User: The target is the bacterial sulfur carrier protein ThiS.

Target sequence: MKVVINGKSKEIPQDISVKALLEEMGLGRDGVAVAVNRKVVPKSKHLTTGIPDGATIEVIRAVGGG

Starting antibody Fv, with heavy (HC) and light (LC) chains each numbered sequentially: VH: QVQLQQSGSELVRPGASVKLSCKASGYTSTASLIHWVKQRPGQGLEWIGTIDFKPGKVYYDEKFKNKATLTVDTSSSTAFMQLSSLTSEDSAVYFCTRTTLPTEDQESKDYWGQGTLVTVSA VL: QAVVTQESALTTSPGETVTLTCRSSTGAITEDHYVNWVQEKPDHFFTGLIGDISNRIPGVPARFSGSLIGHKAALTITGAQTEDESVYFCALWLDSYMVFGGGTKLTVL

Expert: All structures and binding effects here are computed estimates that only experiments could confirm.

User: The first round is HC K57R+P102I. HC K57 forms a salt bridge with target E23, and HC P102 a backbone hydrogen bond with target G50. Is this variant a poorer binder than the starting design?

Expert: No, it is predicted to be a far better binder and becomes the reference. HC R57 keeps the bridge and adds packing against target A20 and E23. HC I102 bonds to the backbone of both target T48 and G50, plausibly because isoleucine has the amide hydrogen that proline lacks. HC T30 and K54 also engage target D15. Either mutation could drive the gain.

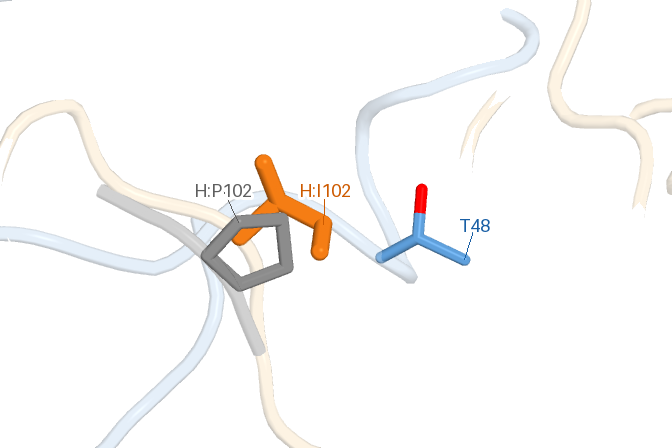
HC P102I beside target T48, with the old side chain gray, the new one orange and the target blue. Only one of the repeated predictions is pictured each time, with dashes for its possible hydrogen bonds; the description keeps to bonds found in a majority of the models.

User: Next is LC Y34V+S96D. LC Y34 rests against target T48, and LC S96 hydrogen-bonds to target K19. Tell me whether this affects binding.

Expert: It doesn't appear to in the predictions, so the reference stays. LC V34 leans on target K45 instead, while LC D96 only grazes target K19. One packing contact may simply replace another.

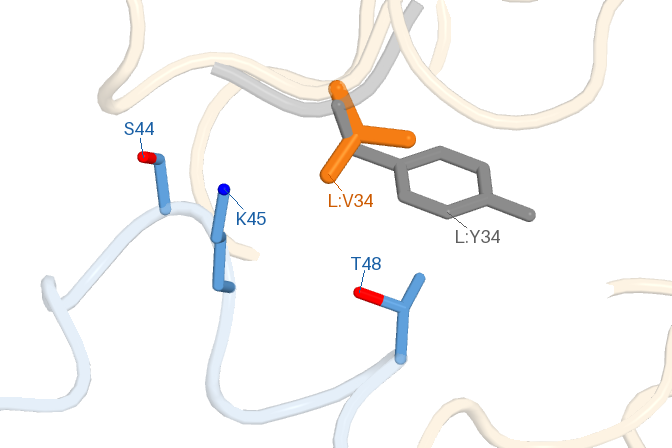
LC Y34V with target S44, K45 and T48.

User: HC A31 sits against target D15, HC K54 pairs with its charge, and HC R57 contacts target A20 and E23. How would binding shift with HC A31S+K54G+R57K?

Expert: It is predicted to weaken sharply. HC S31 gains a hydrogen bond to target D15, but HC G54 and K57 make neither of the old salt bridges. Those losses may contribute, though the three mutations cannot be separated.

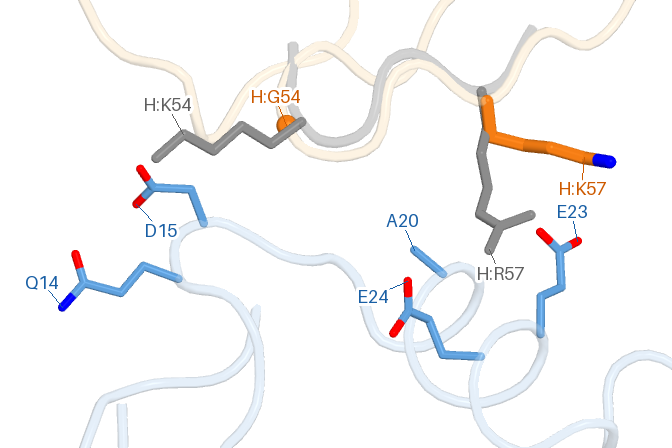
HC R57K+K54G with target Q14, D15, A20, E23 and E24.

User: HC L101 nestles among target I16, S17, T48 and G50, HC T103 meets target G50 and P52, and LC Y34 meets target T48. Does HC L101I+T103I with LC Y34L render the binder less effective?

Expert: Yes, less effective, by the prediction. HC I103 and LC L34 keep their partners, but HC I101 packs only with target S17 and T49, and HC K54 loses its salt bridge. Isoleucine branches nearer the backbone and may fit leucine's site poorly.

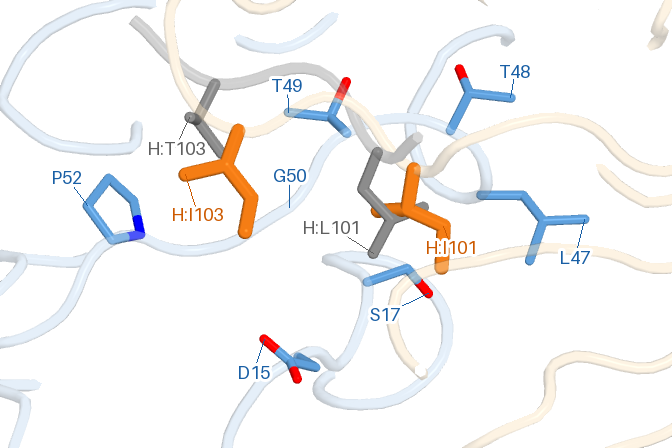
HC L101I+T103I with target S17, T48, T49, G50 and P52.

User: HC T30 hydrogen-bonds to target D15, and HC L101 lies between target I16 and T48. Does HC T30I+L101Y bind more tightly than the reference?

Expert: No, much less tightly in the model. HC I30 has no hydroxyl to offer and loses steady contact. HC Y101 reaches target D15 but gives up target T48, suggesting that the ring sits differently from leucine.

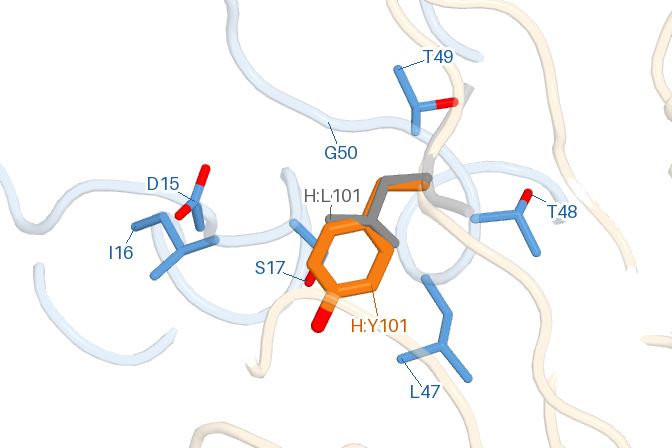
HC L101Y with target D15, I16, S17, T48 and G50.

User: LC Y34 touches target T48, LC W93 covers target L47 and T48, and LC S96 bonds to target K19. Is LC Y34E+W93Y+S96M a poorer binder?

Expert: Yes, it is predicted to be poorer. LC E34 hydrogen-bonds to target T48, LC Y93 retains only T48, and LC M96 loses steady contact. The cost of partly burying a glutamate may outweigh its new bond.

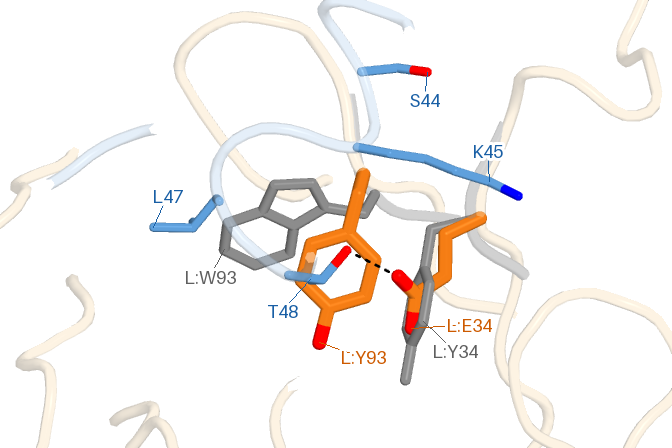
LC W93Y+Y34E with target S44, K45, L47 and T48.

User: HC D105 only brushes target P52, while LC Y34 and W93 share target T48, with W93 also on target L47. Tell me whether HC D105Y with LC Y34V+W93F affects binding.

Expert: It seems to: predicted binding improves, and this becomes the reference. HC Y105 packs against target P52, LC V34 against target K45, and LC F93 against target T48, although LC D52 loses its salt bridge to target K45. Aromatic rings pair well with proline, so HC Y105 is a plausible contributor, but it is not tested alone.

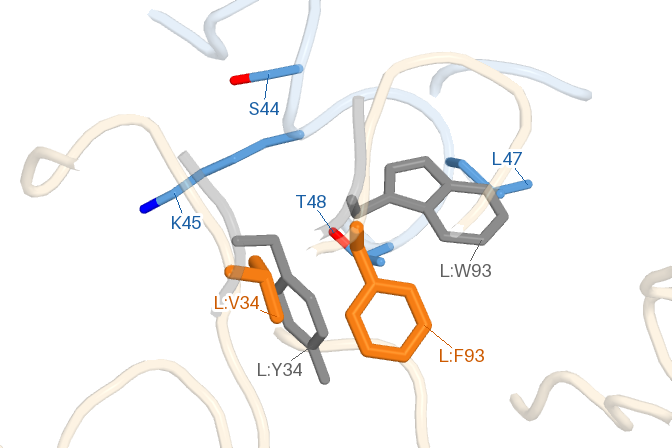
LC W93F+Y34V with target S44, K45, L47 and T48.

User: HC D52 grazes target A20, and HC K54 now only skims target Q14, D15 and I16. How would binding shift with HC D52Y+K54Q?

Expert: It would probably not shift, the model says, so the reference stands. HC Y52 packs with and hydrogen-bonds to target S17 and L47, the latter through its backbone, while HC Q54 stays marginal. HC L33 loses target L47 and HC L101 loses target I16, perhaps cancelling the gain.

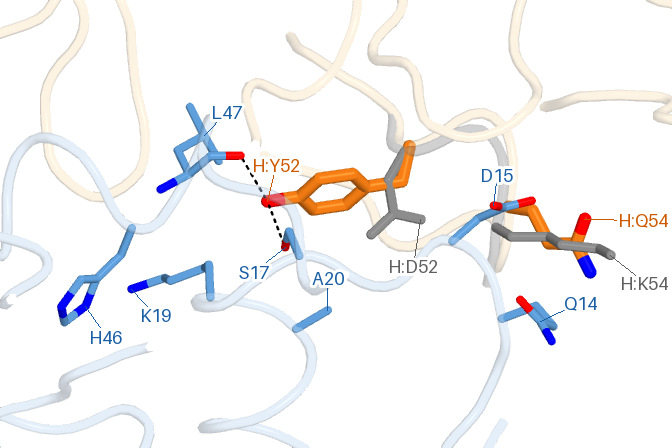
HC D52Y+K54Q with target Q14, D15, S17, A20 and L47.

User: HC Y59 spans target K19, E23 and L47 and hydrogen-bonds to E23. HC T103 lies on target G50 and P52. Does HC Y59V+T103S make the binder less effective?

Expert: Yes, it is expected to be less effective. HC V59 has no steady contact, and HC S103 hardly reaches its partners. Both are probably too small to cover the same surface.

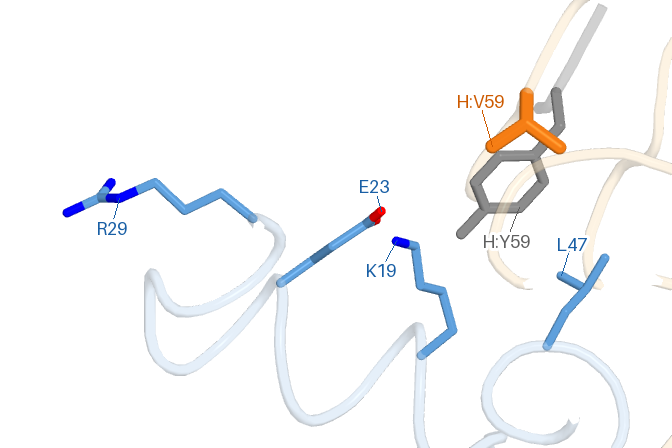
HC Y59V with target K19, E23, R29 and L47.

User: HC D52 just brushes target A20, and HC E107 has no steady target contact. Does HC D52L+E107P bind more tightly than the reference?

Expert: Yes, it is predicted to bind more tightly and becomes the reference. HC L52 packs against target I16, replacing a little-used charge with a hydrophobic contact. HC P107 stays off the target but might stiffen CDR-H3, so the credit cannot be divided.

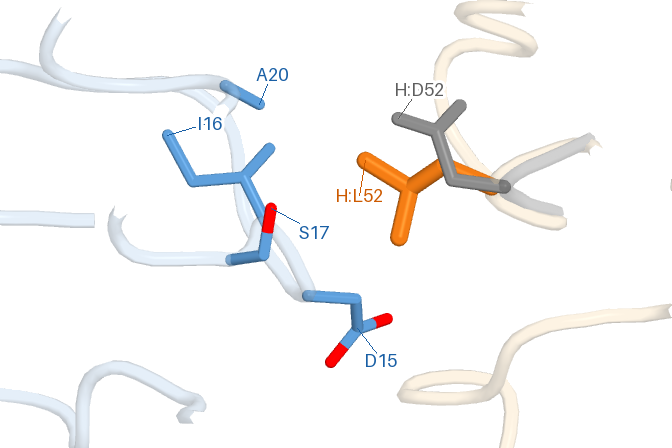
HC D52L with target D15, I16, S17 and A20.

User: HC K54 skims target Q14, D15 and I16, and LC S96 now only skims target K19 and L47. Is HC K54S with LC S96D a poorer binder?

Expert: No, an equivalent binder in the predictions, and the reference is unchanged. Both new residues remain peripheral, which probably explains the tolerance. A new backbone hydrogen bond between LC D95 and target L47 brings no clear benefit.

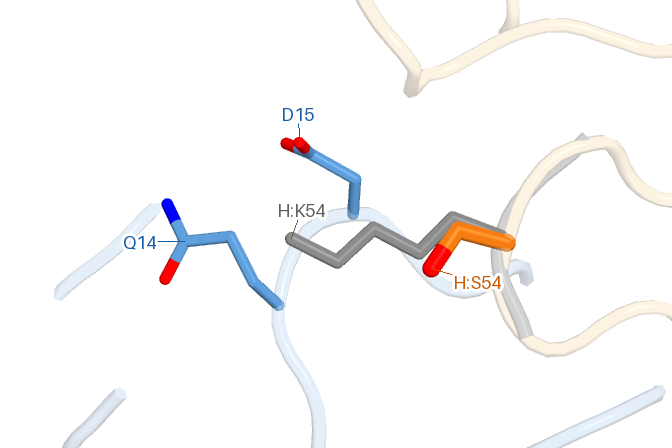
HC K54S with target Q14 and D15.

User: HC T30 hydrogen-bonds to target D15, and HC L52 rests on target I16. Tell me whether HC T30S+L52F affects binding.

Expert: It seems to: modelled binding weakens greatly. HC S30 loses the bond despite keeping a hydroxyl, so threonine's methyl may help orient it. HC F52 trades target I16 for S17, A20 and L47. Either change could be responsible.

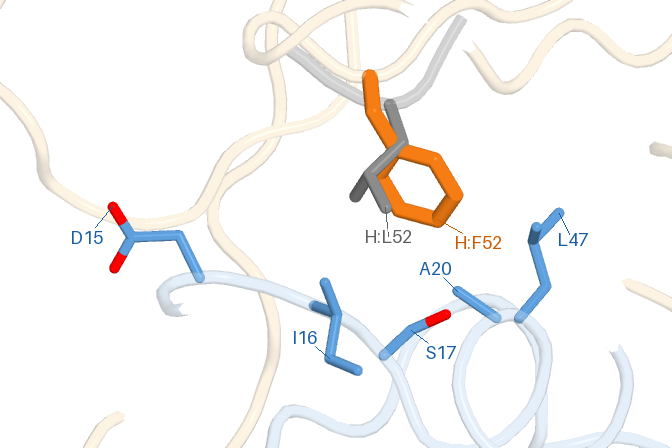
HC L52F with target D15, I16, S17, A20 and L47.

User: HC L33 contacts target L47 and T48, and LC F93 also meets T48. LC D32 lies on target P42, with a backbone hydrogen bond to target S44. How would binding shift with HC L33F and LC D32V+F93I?

Expert: It is expected to weaken greatly. LC V32 preserves its contacts, but HC F33 keeps only target L47, and LC I93 scarcely reaches the target. HC contacts with target D15 and I16 also rearrange, so poorer packing around target T48 may unsettle the wider interface.

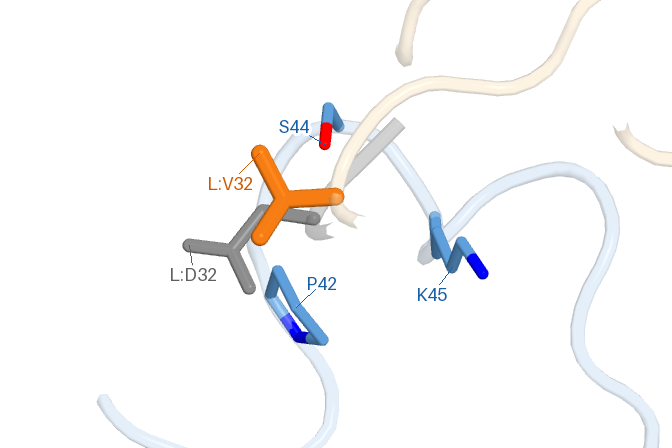
LC D32V with target P42, S44 and K45.

User: HC L33 sits on target L47 and T48, and HC L101 on target I16, S17, T48 and G50. Does HC L33M+L101T leave the binder less effective?

Expert: Yes, far less effective, as computed. HC M33 keeps both partners, whereas HC T101 retains only target G50. The small, polar threonine probably underfills the site.

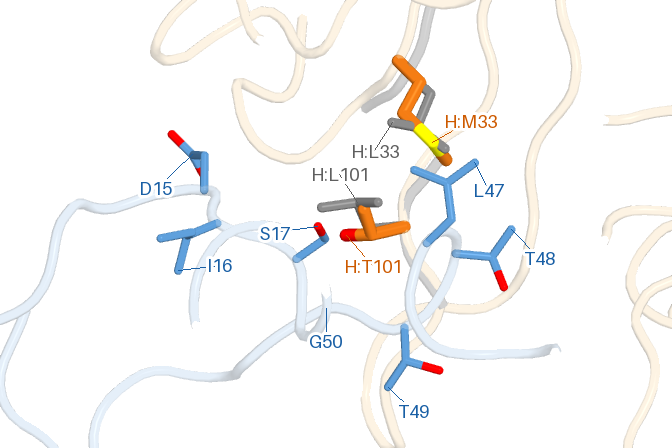
HC L101T+L33M with target I16, S17, L47, T48 and G50.

User: HC L52 and L101 both touch target I16, with L101 extending to target S17, T48 and G50. Does HC L52I+L101Y bind more tightly?

Expert: No, it is predicted to bind much less tightly. HC I52 swaps target I16 for L47, and HC Y101 again misses target T48. Every variant replacing HC L101 fares worse, suggesting that leucine's shape matters, though each carries other mutations.

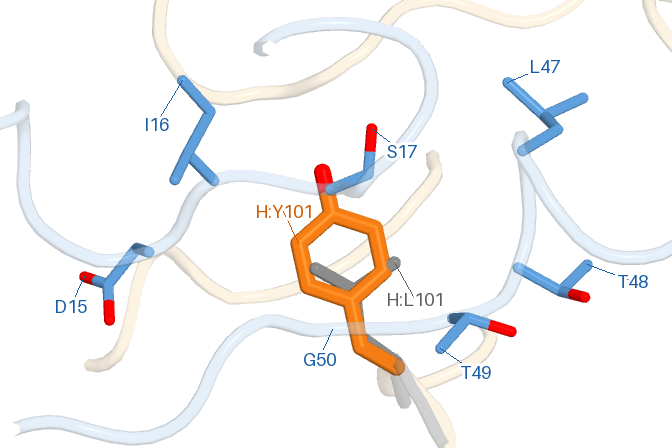
HC L101Y with target I16, S17, T48 and G50.

User: HC Y59 covers target K19, E23 and L47, bonding to E23, while LC Y97 grazes target L47. Is HC Y59L with LC Y97F a poorer binder?

Expert: Yes, far poorer in the model. HC L59 keeps target K19 and L47 but loses E23, and LC F97 has no steady contact. Together with the HC Y59V variant, this hints that tyrosine's reach and hydroxyl both count.

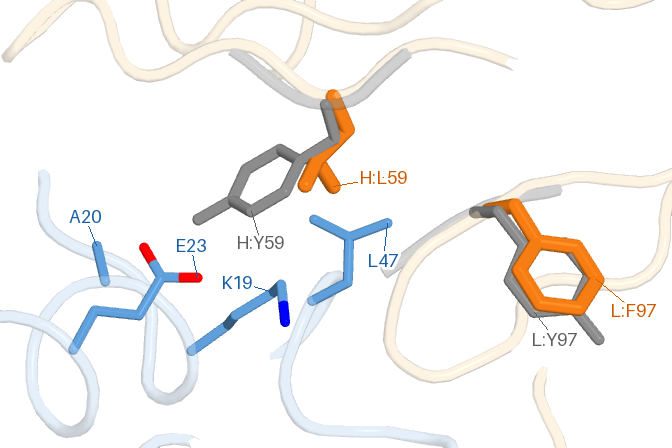
HC Y59L and LC Y97F with target K19, A20, E23 and L47.

User: HC A31 rests against target D15, and HC I102 makes backbone hydrogen bonds with target T48 and G50. Tell me whether HC A31S+I102Q affects binding.

Expert: It seems to: computed binding weakens sharply. HC Q102 keeps the backbone bonds, and HC S31 adds a hydrogen bond to target D15. HC L52 slips off target I16, but the contacts do not really explain so large a drop.

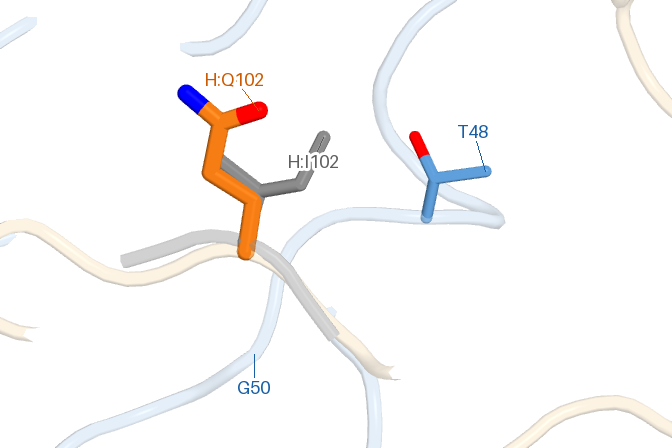
HC I102Q with target T48 and G50.

User: HC L33 contacts target L47 and T48, LC V34 target K45, and LC F93 target T48. How would binding shift with HC L33F and LC V34L+F93S?

Expert: It would likely weaken a great deal, according to the prediction. HC F33 keeps only target T48, and LC L34 adds that contact, but LC S93 merely brushes target S44. LC D95 also nears the like-charged target D30. As with LC F93I, losing the ring may be costly, although both variants share HC L33F.

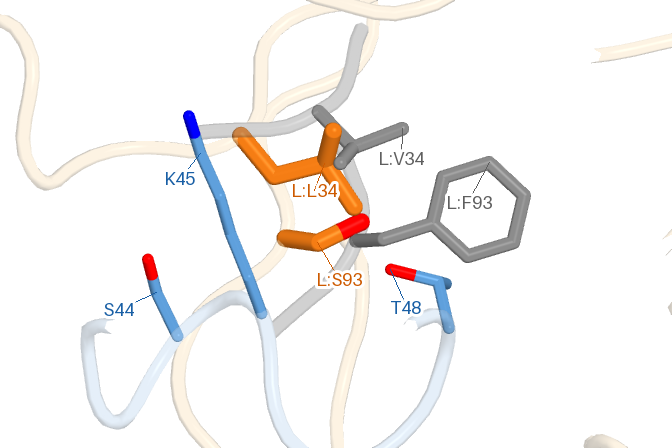
LC V34L+F93S with target S44, K45 and T48.

User: Which design comes out best overall?

Expert: The one carrying HC D52L+K57R+P102I+D105Y+E107P and LC Y34V+W93F. It is predicted to bind far better than the start, with a confidently modelled interface.

Final sequence: VH: QVQLQQSGSELVRPGASVKLSCKASGYTSTASLIHWVKQRPGQGLEWIGTILFKPGRVYYDEKFKNKATLTVDTSSSTAFMQLSSLTSEDSAVYFCTRTTLITEYQPSKDYWGQGTLVTVSA VL: QAVVTQESALTTSPGETVTLTCRSSTGAITEDHVVNWVQEKPDHFFTGLIGDISNRIPGVPARFSGSLIGHKAALTITGAQTEDESVYFCALFLDSYMVFGGGTKLTVL

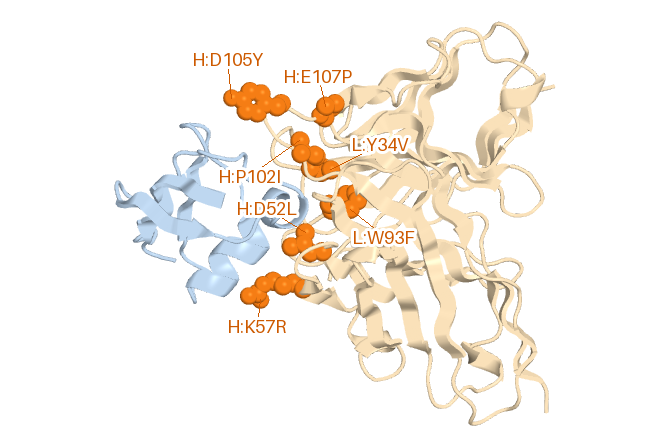
The final complex, with the target pale blue, the binder pale orange and side chains that differ from the start as orange spheres.

User: What does this target want from a binder?

Expert: The predictions favor closely fitted hydrophobic side chains around target I16, L47 and T48: leucines at HC 33, 52 and 101, and phenylalanine at LC 93, with LC V34 against target K45. Along target T48 to P52, they favor isoleucine at HC 102 with its backbone hydrogen bonds, threonine at HC 103 and tyrosine at HC 105.

Polar partners complete the modelled interface. HC T30 bonds to target D15, HC R57 and Y59 engage target E23, and LC D95 pairs with target K19 and K43. HC 54 and LC 96 look tolerant.

The predictions discourage replacing HC L101 or T30, shrinking HC Y59, removing the ring at LC 93, and adding a hydrogen bond at HC 31 through serine. Every round combines mutations, so these preferences for individual positions remain inferences.